User: The target is signal peptidase I from Chloroflexota.

Target sequence: MLNFQSLIIPFIKNFINILFFRKKYMIFKISEIHSNSMEPNFHEGNYYIVKKNSDTKKIKRFDVLVYFCKIHNLNHIKRVIGLPNEKLLFKGKEFFIDNKFIKTFSISDSIRLEFEIDNNSLFLLSDNLSLFGKSCDSIKNGPIEKENIIGFII

Starting binder: MKLFLVGQHSITPEGQKIFILAFVLEDENGEPDPLGVAQVNLEEKENVVENFKEFSELVKEEMKDMSEEERAEFLEQLAKEFPKQIEKILN

This is the structural model for those sequences.
């Protein structure tokens, strides 16, 4: 065993790590196409680091993801609200999952909407709730399939 | 073409506090691409500056096919952003 290896290995490791992490990430710019859809948490003109999707990623409620929208043939950014096999209820401002109260949304008190999410899909909303059902969200277009996920905002 | 830095704090699945630093090239179509990405373990801060020097040398090699204007913009952005990224890492 050579002491020389203890001097070379850290240098090679740093180089490999930089190239390795380069492939694990992408950069997402919130452009004018996305406008204010993720306000107040994400802003037009800003760049965000996205960790590319992987088979080992465990998707959590309220993760922010980037997915390919087949309807508009471009990438969108949205928040995960519903997970696979869940039953969602929007009853006025109250939001329920499988009959359990989760949180209040600043939406119309007259709303009553129910959704069932299959085992391979996610239910997505824009953070800007003035766009509830008006943006390319799961209210308007239904849940999205996991295969269309590109990555997750870190 | 535009070169700049993006940095964000994060946590690994194992719970380690990290900082992800990306050197980004944005092409004329507005598409950003990471030329290089460093993951810095914030629990081992003493080598942060040295890691950035090594990272910048690798990014310079990627830049050798760039115009002088692109390289000048990168150097200007680095001078503006490097103190900010160090402050983010230390806080």
């Amino acid at each position: 065993m050579l002491n020389f290896q203890s001097l070379i290995i850290p240098f090679i490791k740093n180089f490999i790590n930089i190239l390795f992490f380069r492939k694990k990430y992408m950069i997402f710019k919130i452009s004018e196409i996305h406008s204010n859809s993720m306000e107040p948490n994400f802003h037009e003109g800003n760049y965000y680091i996205v960790k590319k999707n992987s088979d080992t990623k465990k998707i959590k409620r309220f993760d922010v993801l980037v997915y390919f929208c087949k309807i508009h043939n471009l990438n969108h950014i949205k928040r995960v609200i519903g997970l696979p096999n869940e039953k969602l209820l929007f009853k006025g401002k109250e939001f329920f999952i499988d009959n359990k109260f989760i949180k209040t949304f600043s939406i119309s008190d007259s709303i009553r909407l129910e959704f069932e999410i299959d085992n391979n899909s996610l239910f997505l909303l824009s953070d800007n709730l003035s766009l509830f059902g008006k943006s390319c969200d799961s209210i308007k277009n239904g849940p999205i399939e996991k295969e269309n996920i590109i990555g997750f905002i870190i | 073409m535009k070169l700049f830095l993006v940095g964000q704090h994060s946590i690994t699945p194992e719970g380690q506090k990290i900082f992800i630093l990306a050197f980004v090239l944005e092409d004329e179509n507005g598409e950003p691409d990471p030329l290089g990405v460093a993951q810095v373990n914030l629990e081992e801060k003493e080598n942060v500056v040295e890691n950035f020097k090594e990272f910048s040398e690798l990014v310079k090699e990627e830049m050798k096919d760039m115009s002088e204007e692109e390289r000048a913009e990168f150097l200007e952005q680095l001078a503006k952003e490097f103190p900010k990224q160090i402050e983010k890492i230390l806080n």

Expert: The structures and binding effects that follow may be plausible, but all are computed rather than measured.

User: The first step mutates binder Val48 to Tyr. Does it gain or lose affinity compared with the starting design?

Expert: It gains predicted affinity and becomes the running best. Val48, in the binder's first helix, has no lasting contact, whereas tyrosine lies against target Phe15 and Ile18. The larger ring probably reaches a hydrophobic patch that valine cannot. The pose shifts too, adding a salt bridge between binder Asp33 and target Arg22.

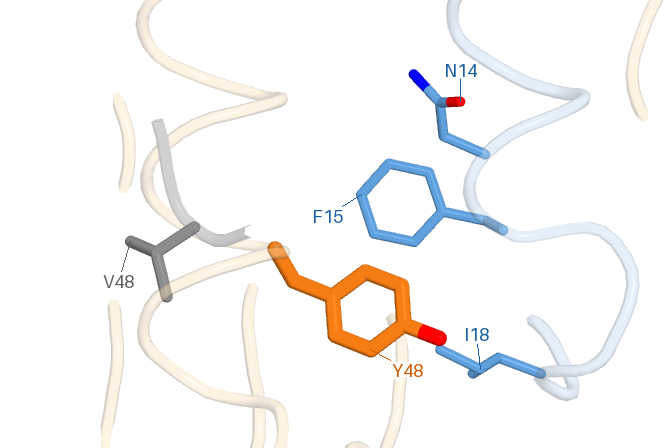
Val48 to Tyr beside target Asn14, Phe15 and Ile18, with the old side chain gray, the new one orange and target residues blue. Dashes in these pictures mark polar contacts in a single prediction; the discussion ignores those that don't recur across predictions.

User: Does Glu62 to Ala compromise binding relative to the running best?

Expert: Yes, the prediction is weaker, so Glu62 stays. In the first helix, it rests against target Leu7, a contact alanine gives up. Binder Phe74 and Gln77 also leave target Phe4, suggesting that the long side chain helps hold the target's N-terminal stretch in this pose.

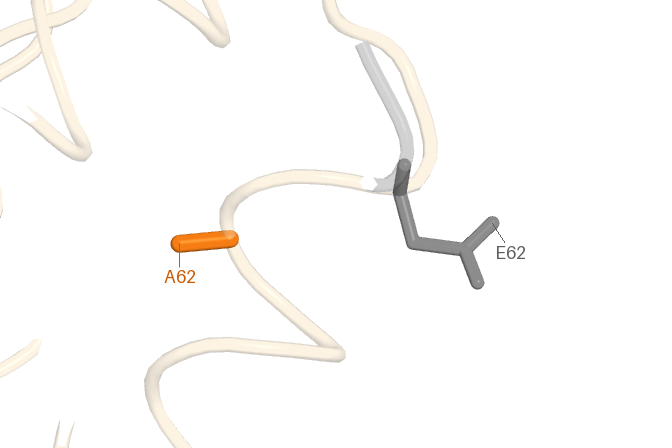
Glu62 to Ala, with the old binder laid onto the new pose and no target residue close enough to draw.

User: Do Ser10 to Asp, Leu58 to Glu and Gln85 to Glu together enhance affinity?

Expert: No, predicted affinity is greatly diminished. On the first strand, Asp10 adds a salt bridge to target Lys51 and a hydrogen bond to target Tyr25. But in the helices, binder position 58 loses target Leu7, position 85 loses target Gln5 and Ile8, and the pose moves. Putting charges beside hydrophobic residues may outweigh the new bonds, though no mutation is isolated.

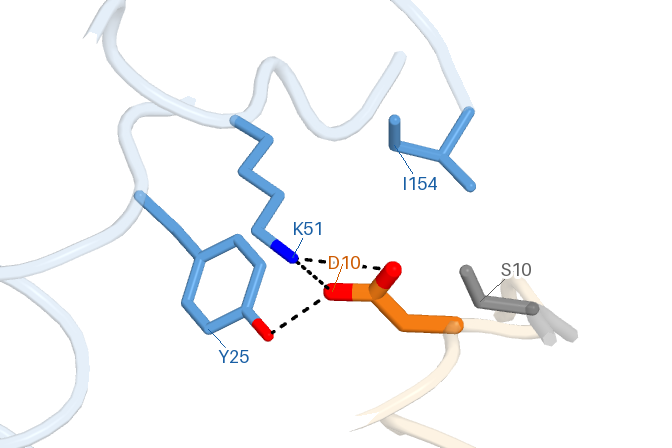
Ser10 to Asp with target Tyr25, Lys51 and Ile154.

User: Does Gln8 to Met gain or lose affinity?

Expert: It loses heavily in the prediction, with no reliable bound arrangement. Binder Gln8, on the first strand, nestles against target Tyr48, Ile49 and Ile154 and hydrogen-bonds to the backbone of that Ile49. Methionine is similar in size but lacks the amide, so the polar bond probably matters.

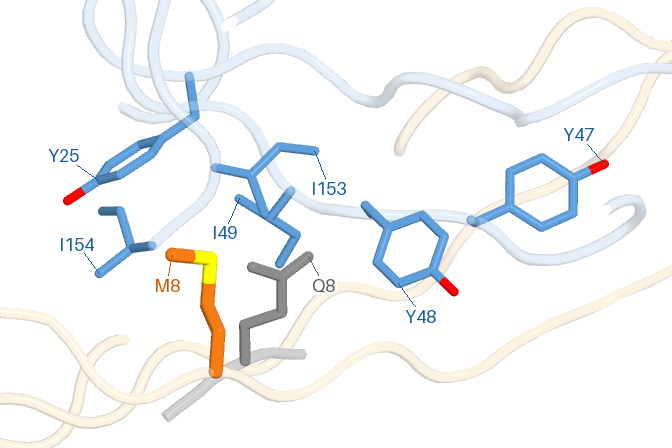
Gln8 to Met among target Tyr25, Tyr47, Tyr48, Ile49, Ile153 and Ile154.

User: Is binding compromised by Asn51 to Ile with Leu90 to Lys?

Expert: Yes, modelled binding is much worse. Binder Asn51, in the first helix, touches target Asn14, while isoleucine has no stable partner. Position 90, in the second helix, has none before or after. The pose shifts, and the binder's third strand loses contacts with target Arg22 and Ile27 while forming backbone hydrogen bonds to target Asn14 and Asn17. That slippage may explain the drop.

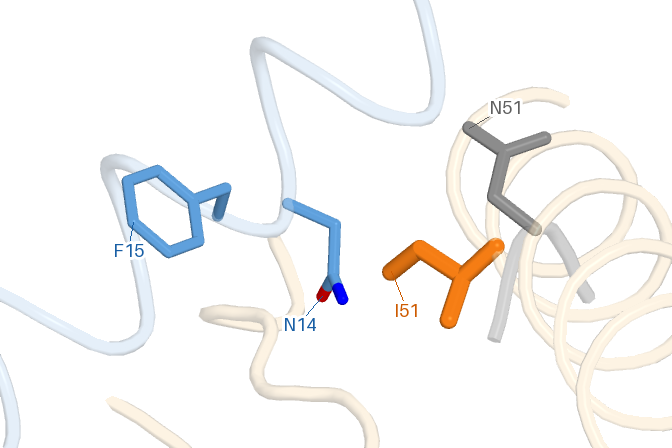
Asn51 to Ile near target Asn14 and Phe15.

User: Does Gly36 to Tyr with Glu81 to Leu show enhanced affinity?

Expert: No, predicted affinity falls sharply and the binder's placement becomes uncertain. Binder Gly36, on the third strand, only grazes target Phe20, and Glu81, in the second helix, leans on target Phe4. A ring may not fit where glycine sits, but either mutation could be responsible.

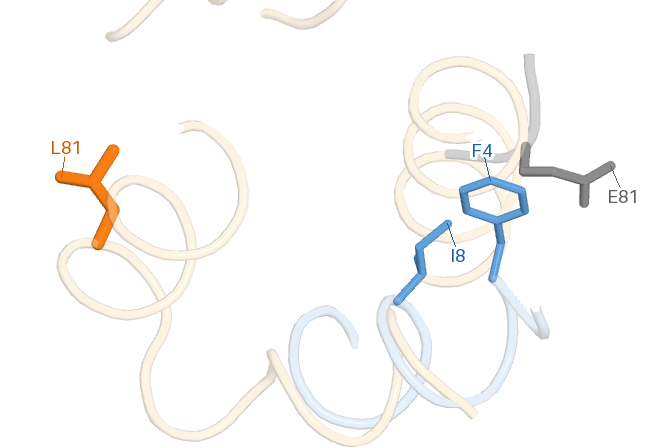
Glu81 to Leu near target Phe4 and Ile8, with the variant laid onto the earlier pose.

User: Is Gln39 to Gly a gain or a loss?

Expert: It is a predicted loss. Binder Gln39, on the third strand, lies against target Phe21, whereas glycine merely brushes target Leu19. Removing the side chain gives up that packing and may also loosen the strand.

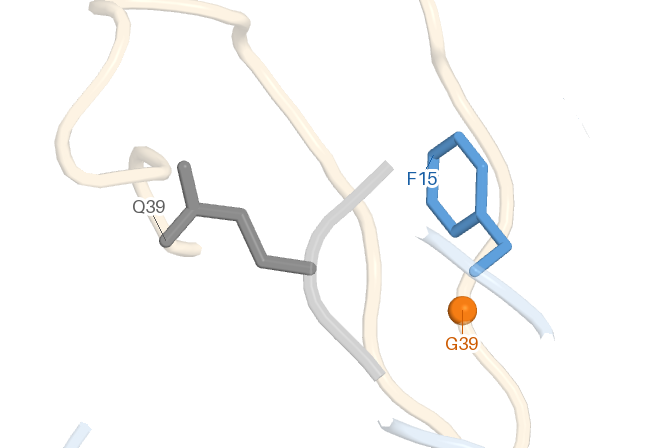
Gln39 to Gly near target Phe15, with the old binder laid onto the new pose.

User: Does combining Ile20 to Val, Asn51 to Ile and Leu90 to Lys compromise binding?

Expert: No, it is a predicted improvement, and all three enter the running best. The last two fare badly as a pair, so valine makes the difference in this combination. On the second strand, it keeps isoleucine's contacts with target Ile49 and Ile154 and adds target Tyr25, while binder Ile51 and Lys90 remain unengaged.

The smaller side chain may let the sheet settle better. In the shifted pose, binder Gln39 hydrogen-bonds to target Tyr25 and binder Phe55 meets target Ile18, although two polar links to target Arg22 disappear.

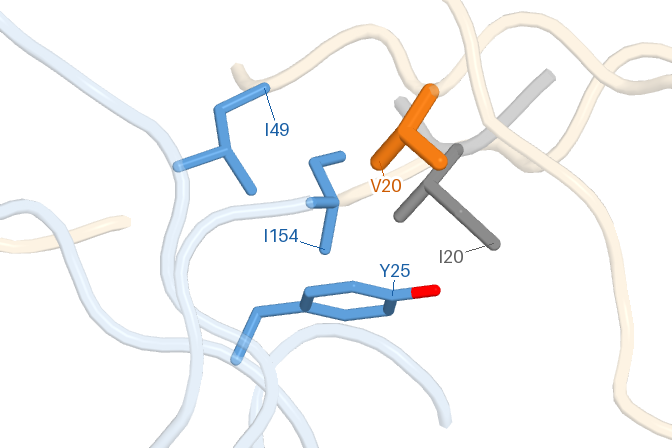
Ile20 to Val with target Tyr25, Ile49 and Ile154.

User: Is affinity enhanced by Val20 to Phe, Leu35 to Gln and Gly36 to Ile?

Expert: No, computed affinity is far lower. Binder Phe20 touches the same target residues as valine, but the third strand slides. Its backbone hydrogen bond at position 35 switches from target Arg22 to Asn14, Ile36 also meets that asparagine, and binder Val37 leaves target Arg22 and Tyr25. Added bulk at 20 or 36 could be displacing the sheet.

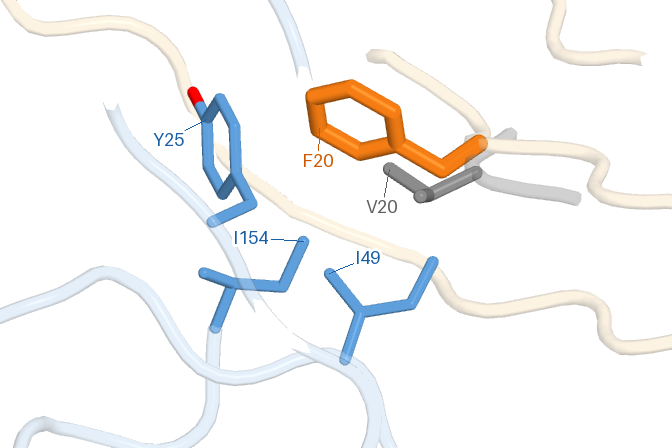
Val20 to Phe with target Tyr25, Ile49 and Ile154.

User: Does His9 to Val with Leu58 to Tyr gain or lose affinity?

Expert: Neither; predicted affinity is about the same, and the running best stands. Binder Tyr58 extends leucine's contact with target Phe15 to Ile18 and Leu19, while Val9 drops histidine's faint touch on target Ile154. Meanwhile, binder Gln8 moves its hydrogen bond from the backbone of target Ile49 to that of Ile154 and loses some packing. The gains and losses may cancel.

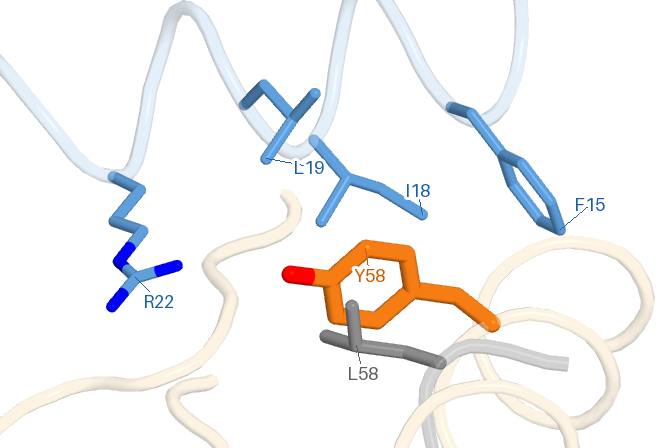
Leu58 to Tyr with target Phe15, Ile18, Leu19 and Arg22.

User: Do Lys2 to Gln and Gly36 to Ala compromise binding?

Expert: Yes, expected binding is weaker. Binder position 2, on the first strand, loses a marginal contact with target Tyr47, and Ala36 skims target Ile18 and Arg22 as glycine does. The pose shifts and even gains hydrogen bonds, so the contacts do not explain the decline.

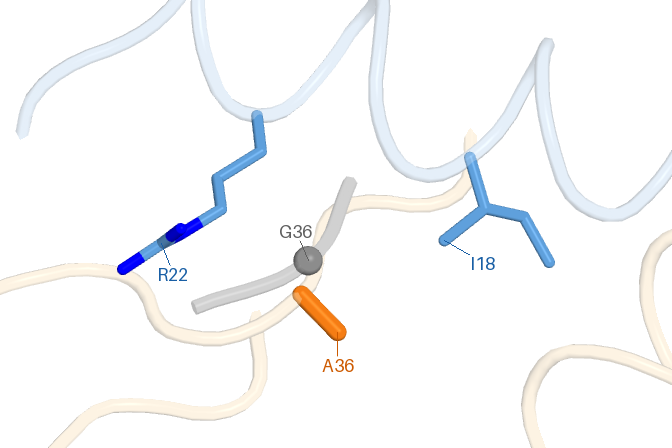
Gly36 to Ala beside target Ile18 and Arg22.

User: Do Leu35 to Glu, Glu54 to Gln and Glu62 to Lys enhance affinity?

Expert: No, predicted affinity is much diminished, with no dependable docking. In the running best, binder Leu35 hydrogen-bonds through its backbone to target Arg22, and binder Glu62 forms a salt bridge with the same arginine. Binder Glu54 lies along target Phe11, Asn14, Phe15 and Ile18, hydrogen-bonding to the asparagine. Lys62 would turn attraction into repulsion, a plausible cause, though the others may contribute.

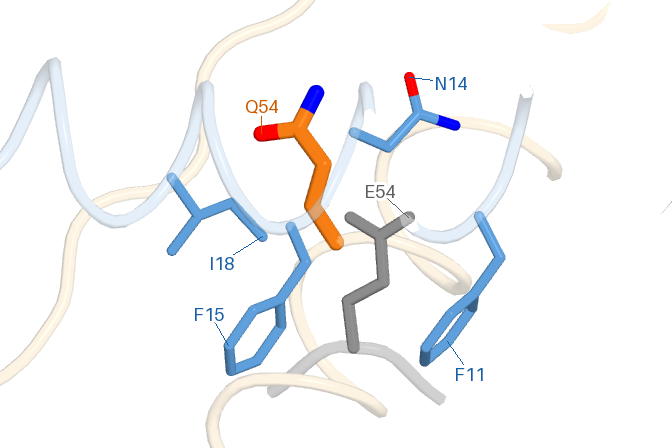
Glu54 to Gln near target Phe11, Asn14, Phe15 and Ile18, with the variant laid onto the earlier pose.

User: Do Phe4 to Gln, Glu26 to Met and Glu50 to Gln gain or lose affinity?

Expert: They lose a great deal in the model, which finds no convincing complex. Binder Phe4 and Glu26, on the first two strands, both press against target Tyr47. Glu26 also hydrogen-bonds to it and forms a salt bridge with target Lys29. Removing the ring and the carboxylate probably costs more than changing binder Glu50, which hardly reaches target Phe11 and Asn14.

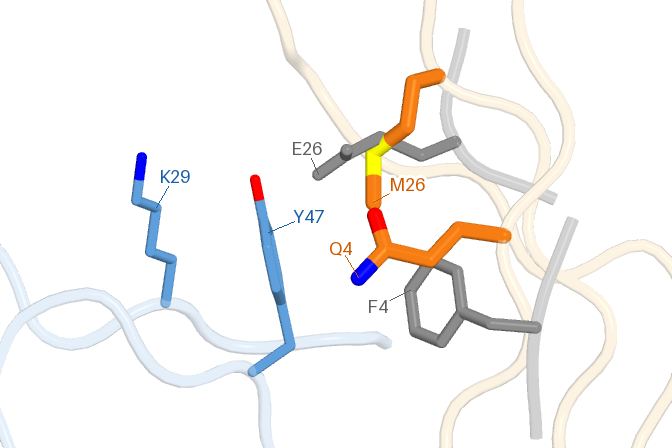
Glu26 to Met and Phe4 to Gln with target Lys29 and Tyr47.

User: Does Pro34 to Ile with Glu50 to Tyr compromise binding?

Expert: No, predicted binding improves, and both join the running best. On the third strand, proline contacts only target Ile27, while isoleucine also reaches target Arg22, Tyr25 and Met26. In the first helix, Tyr50 turns a glancing contact with target Asn14 into steady packing, and binder Val6 picks up target Ile27. Fuller coverage probably helps, but the credit cannot be divided.

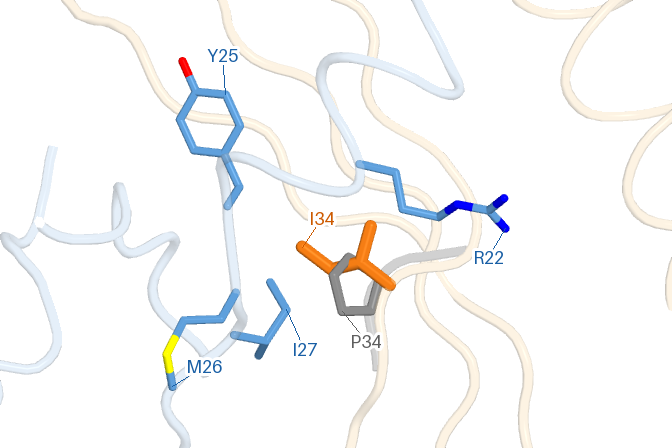
Pro34 to Ile with target Arg22, Tyr25, Met26 and Ile27.

User: Do Gln8 to Val, Leu35 to Asp and Glu54 to Leu show enhanced affinity?

Expert: No, predicted affinity drops steeply and no trustworthy pose remains. Valine cannot make binder Gln8's side-chain bond to the backbone of target Ile49, consistent with the methionine result. The other mutations put a charge on the strand beside target Arg22 and remove one beside target Asn14, so the cause stays open.

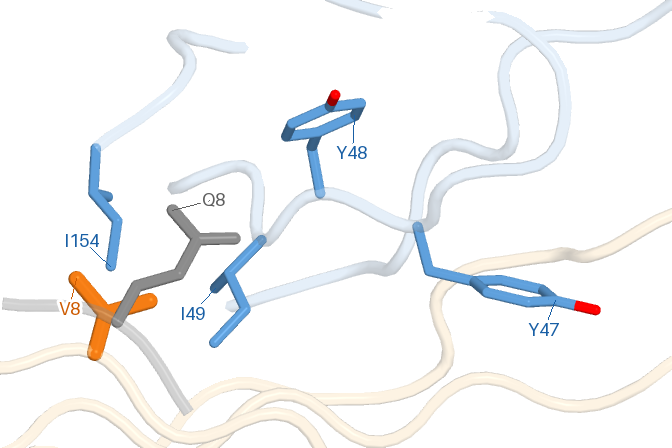
Gln8 to Val near target Tyr47, Tyr48, Ile49 and Ile154, with the variant laid onto the earlier pose.

User: Is Gln8 to Met with Val24 to Tyr and Leu35 to Gln a gain or a loss?

Expert: It is a large predicted loss, without a credible binding mode. Binder Val24, on the second strand, touches target Ile27, where tyrosine might crowd, and binder Leu35 bonds through its backbone to target Arg22. Since Met8 is damaging alone in an earlier design, this says little about its companions.

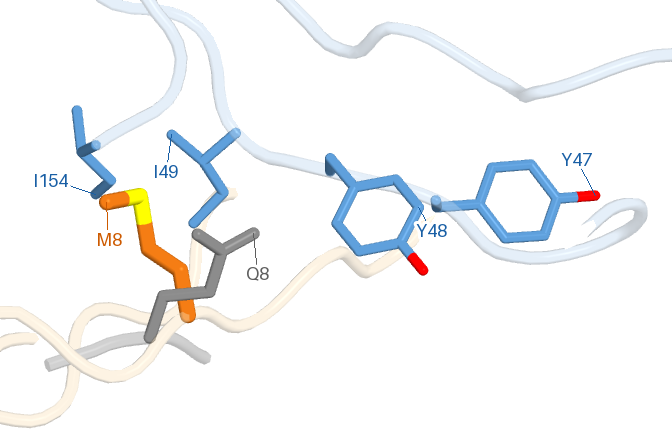
Gln8 to Met near target Tyr47, Tyr48, Ile49 and Ile154, with the variant laid onto the earlier pose.

User: Do Tyr50 to Phe and Phe55 to Tyr compromise binding?

Expert: Yes, severely in the prediction, which cannot place the binder with confidence. In the first helix, Tyr50 meets target Asn14 and Phe55 meets target Ile18. The pair removes a hydroxyl near a polar residue and adds one near a hydrophobic residue, and either could be a mismatch.

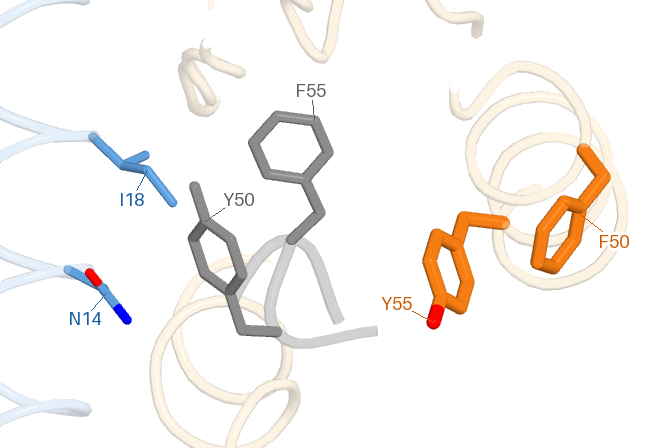
Tyr50 to Phe and Phe55 to Tyr near target Asn14 and Ile18, with the variant laid onto the earlier pose.

User: Does Phe4 to Tyr with Gln39 to Leu enhance affinity?

Expert: No, computed affinity is greatly diminished, and the bound geometry is unresolved. Binder Phe4 rests on target Tyr47, while binder Gln39 touches target Phe21 and hydrogen-bonds to target Tyr25. Leucine cannot make that bond, and the added hydroxyl at 4 may fit poorly, but their effects are not separated.

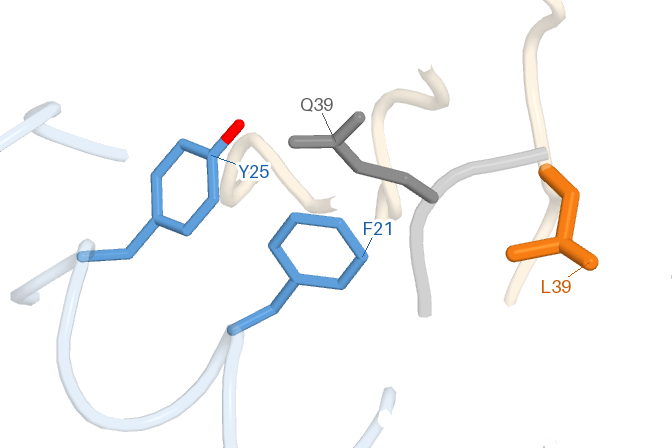
Gln39 to Leu near target Phe21 and Tyr25, with the variant laid onto the earlier pose.

User: Which design is best overall, and what does this target want from a binder?

Expert: The best carries Ile20 to Val, Pro34 to Ile, Val48 to Tyr, Glu50 to Tyr, Asn51 to Ile and Leu90 to Lys. Its predicted binding is far better than the start's, with a confidently modelled interface.

Final binder: MKLFLVGQHSITPEGQKIFVLAFVLEDENGEPDILGVAQVNLEEKENYVYIFKEFSELVKEEMKDMSEEERAEFLEQLAKEFPKQIEKIKN

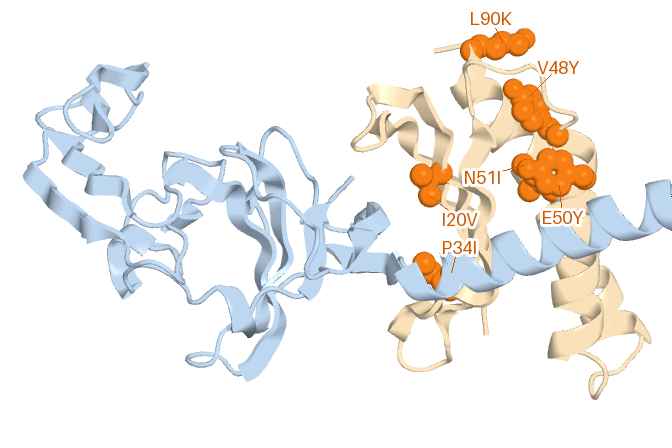
The final complex, with the target pale blue, the binder pale orange and side chains that differ from the start as orange spheres.

The predictions favor a binder sheet that covers target Tyr25, Ile27, Tyr47, Ile49 and Ile154 with hydrophobic side chains: Phe4, Ile34 and compact valines at 6, 20, 24 and 37. They also favor keeping its polar anchors, with Gln8 bonding to the backbone of target Ile49, Gln39 to target Tyr25, and Glu26 to target Lys29 and Tyr47. Single mutations support the two glutamines most directly.

Along the target helix from Phe11 to Ile18, the favored binder residues are Tyr50, Glu54, Phe55 and a large hydrophobic side chain at 58. Binder Tyr48 helps when introduced, although it is not among the final contacts.

The predictions argue against removing the amide at binder position 8 or trimming positions 39 and 62. Less certainly, since these mutations come in groups, they disfavor enlarging Gly36, putting a bulky ring at 20, making Leu35 polar or placing a positive charge near target Arg22.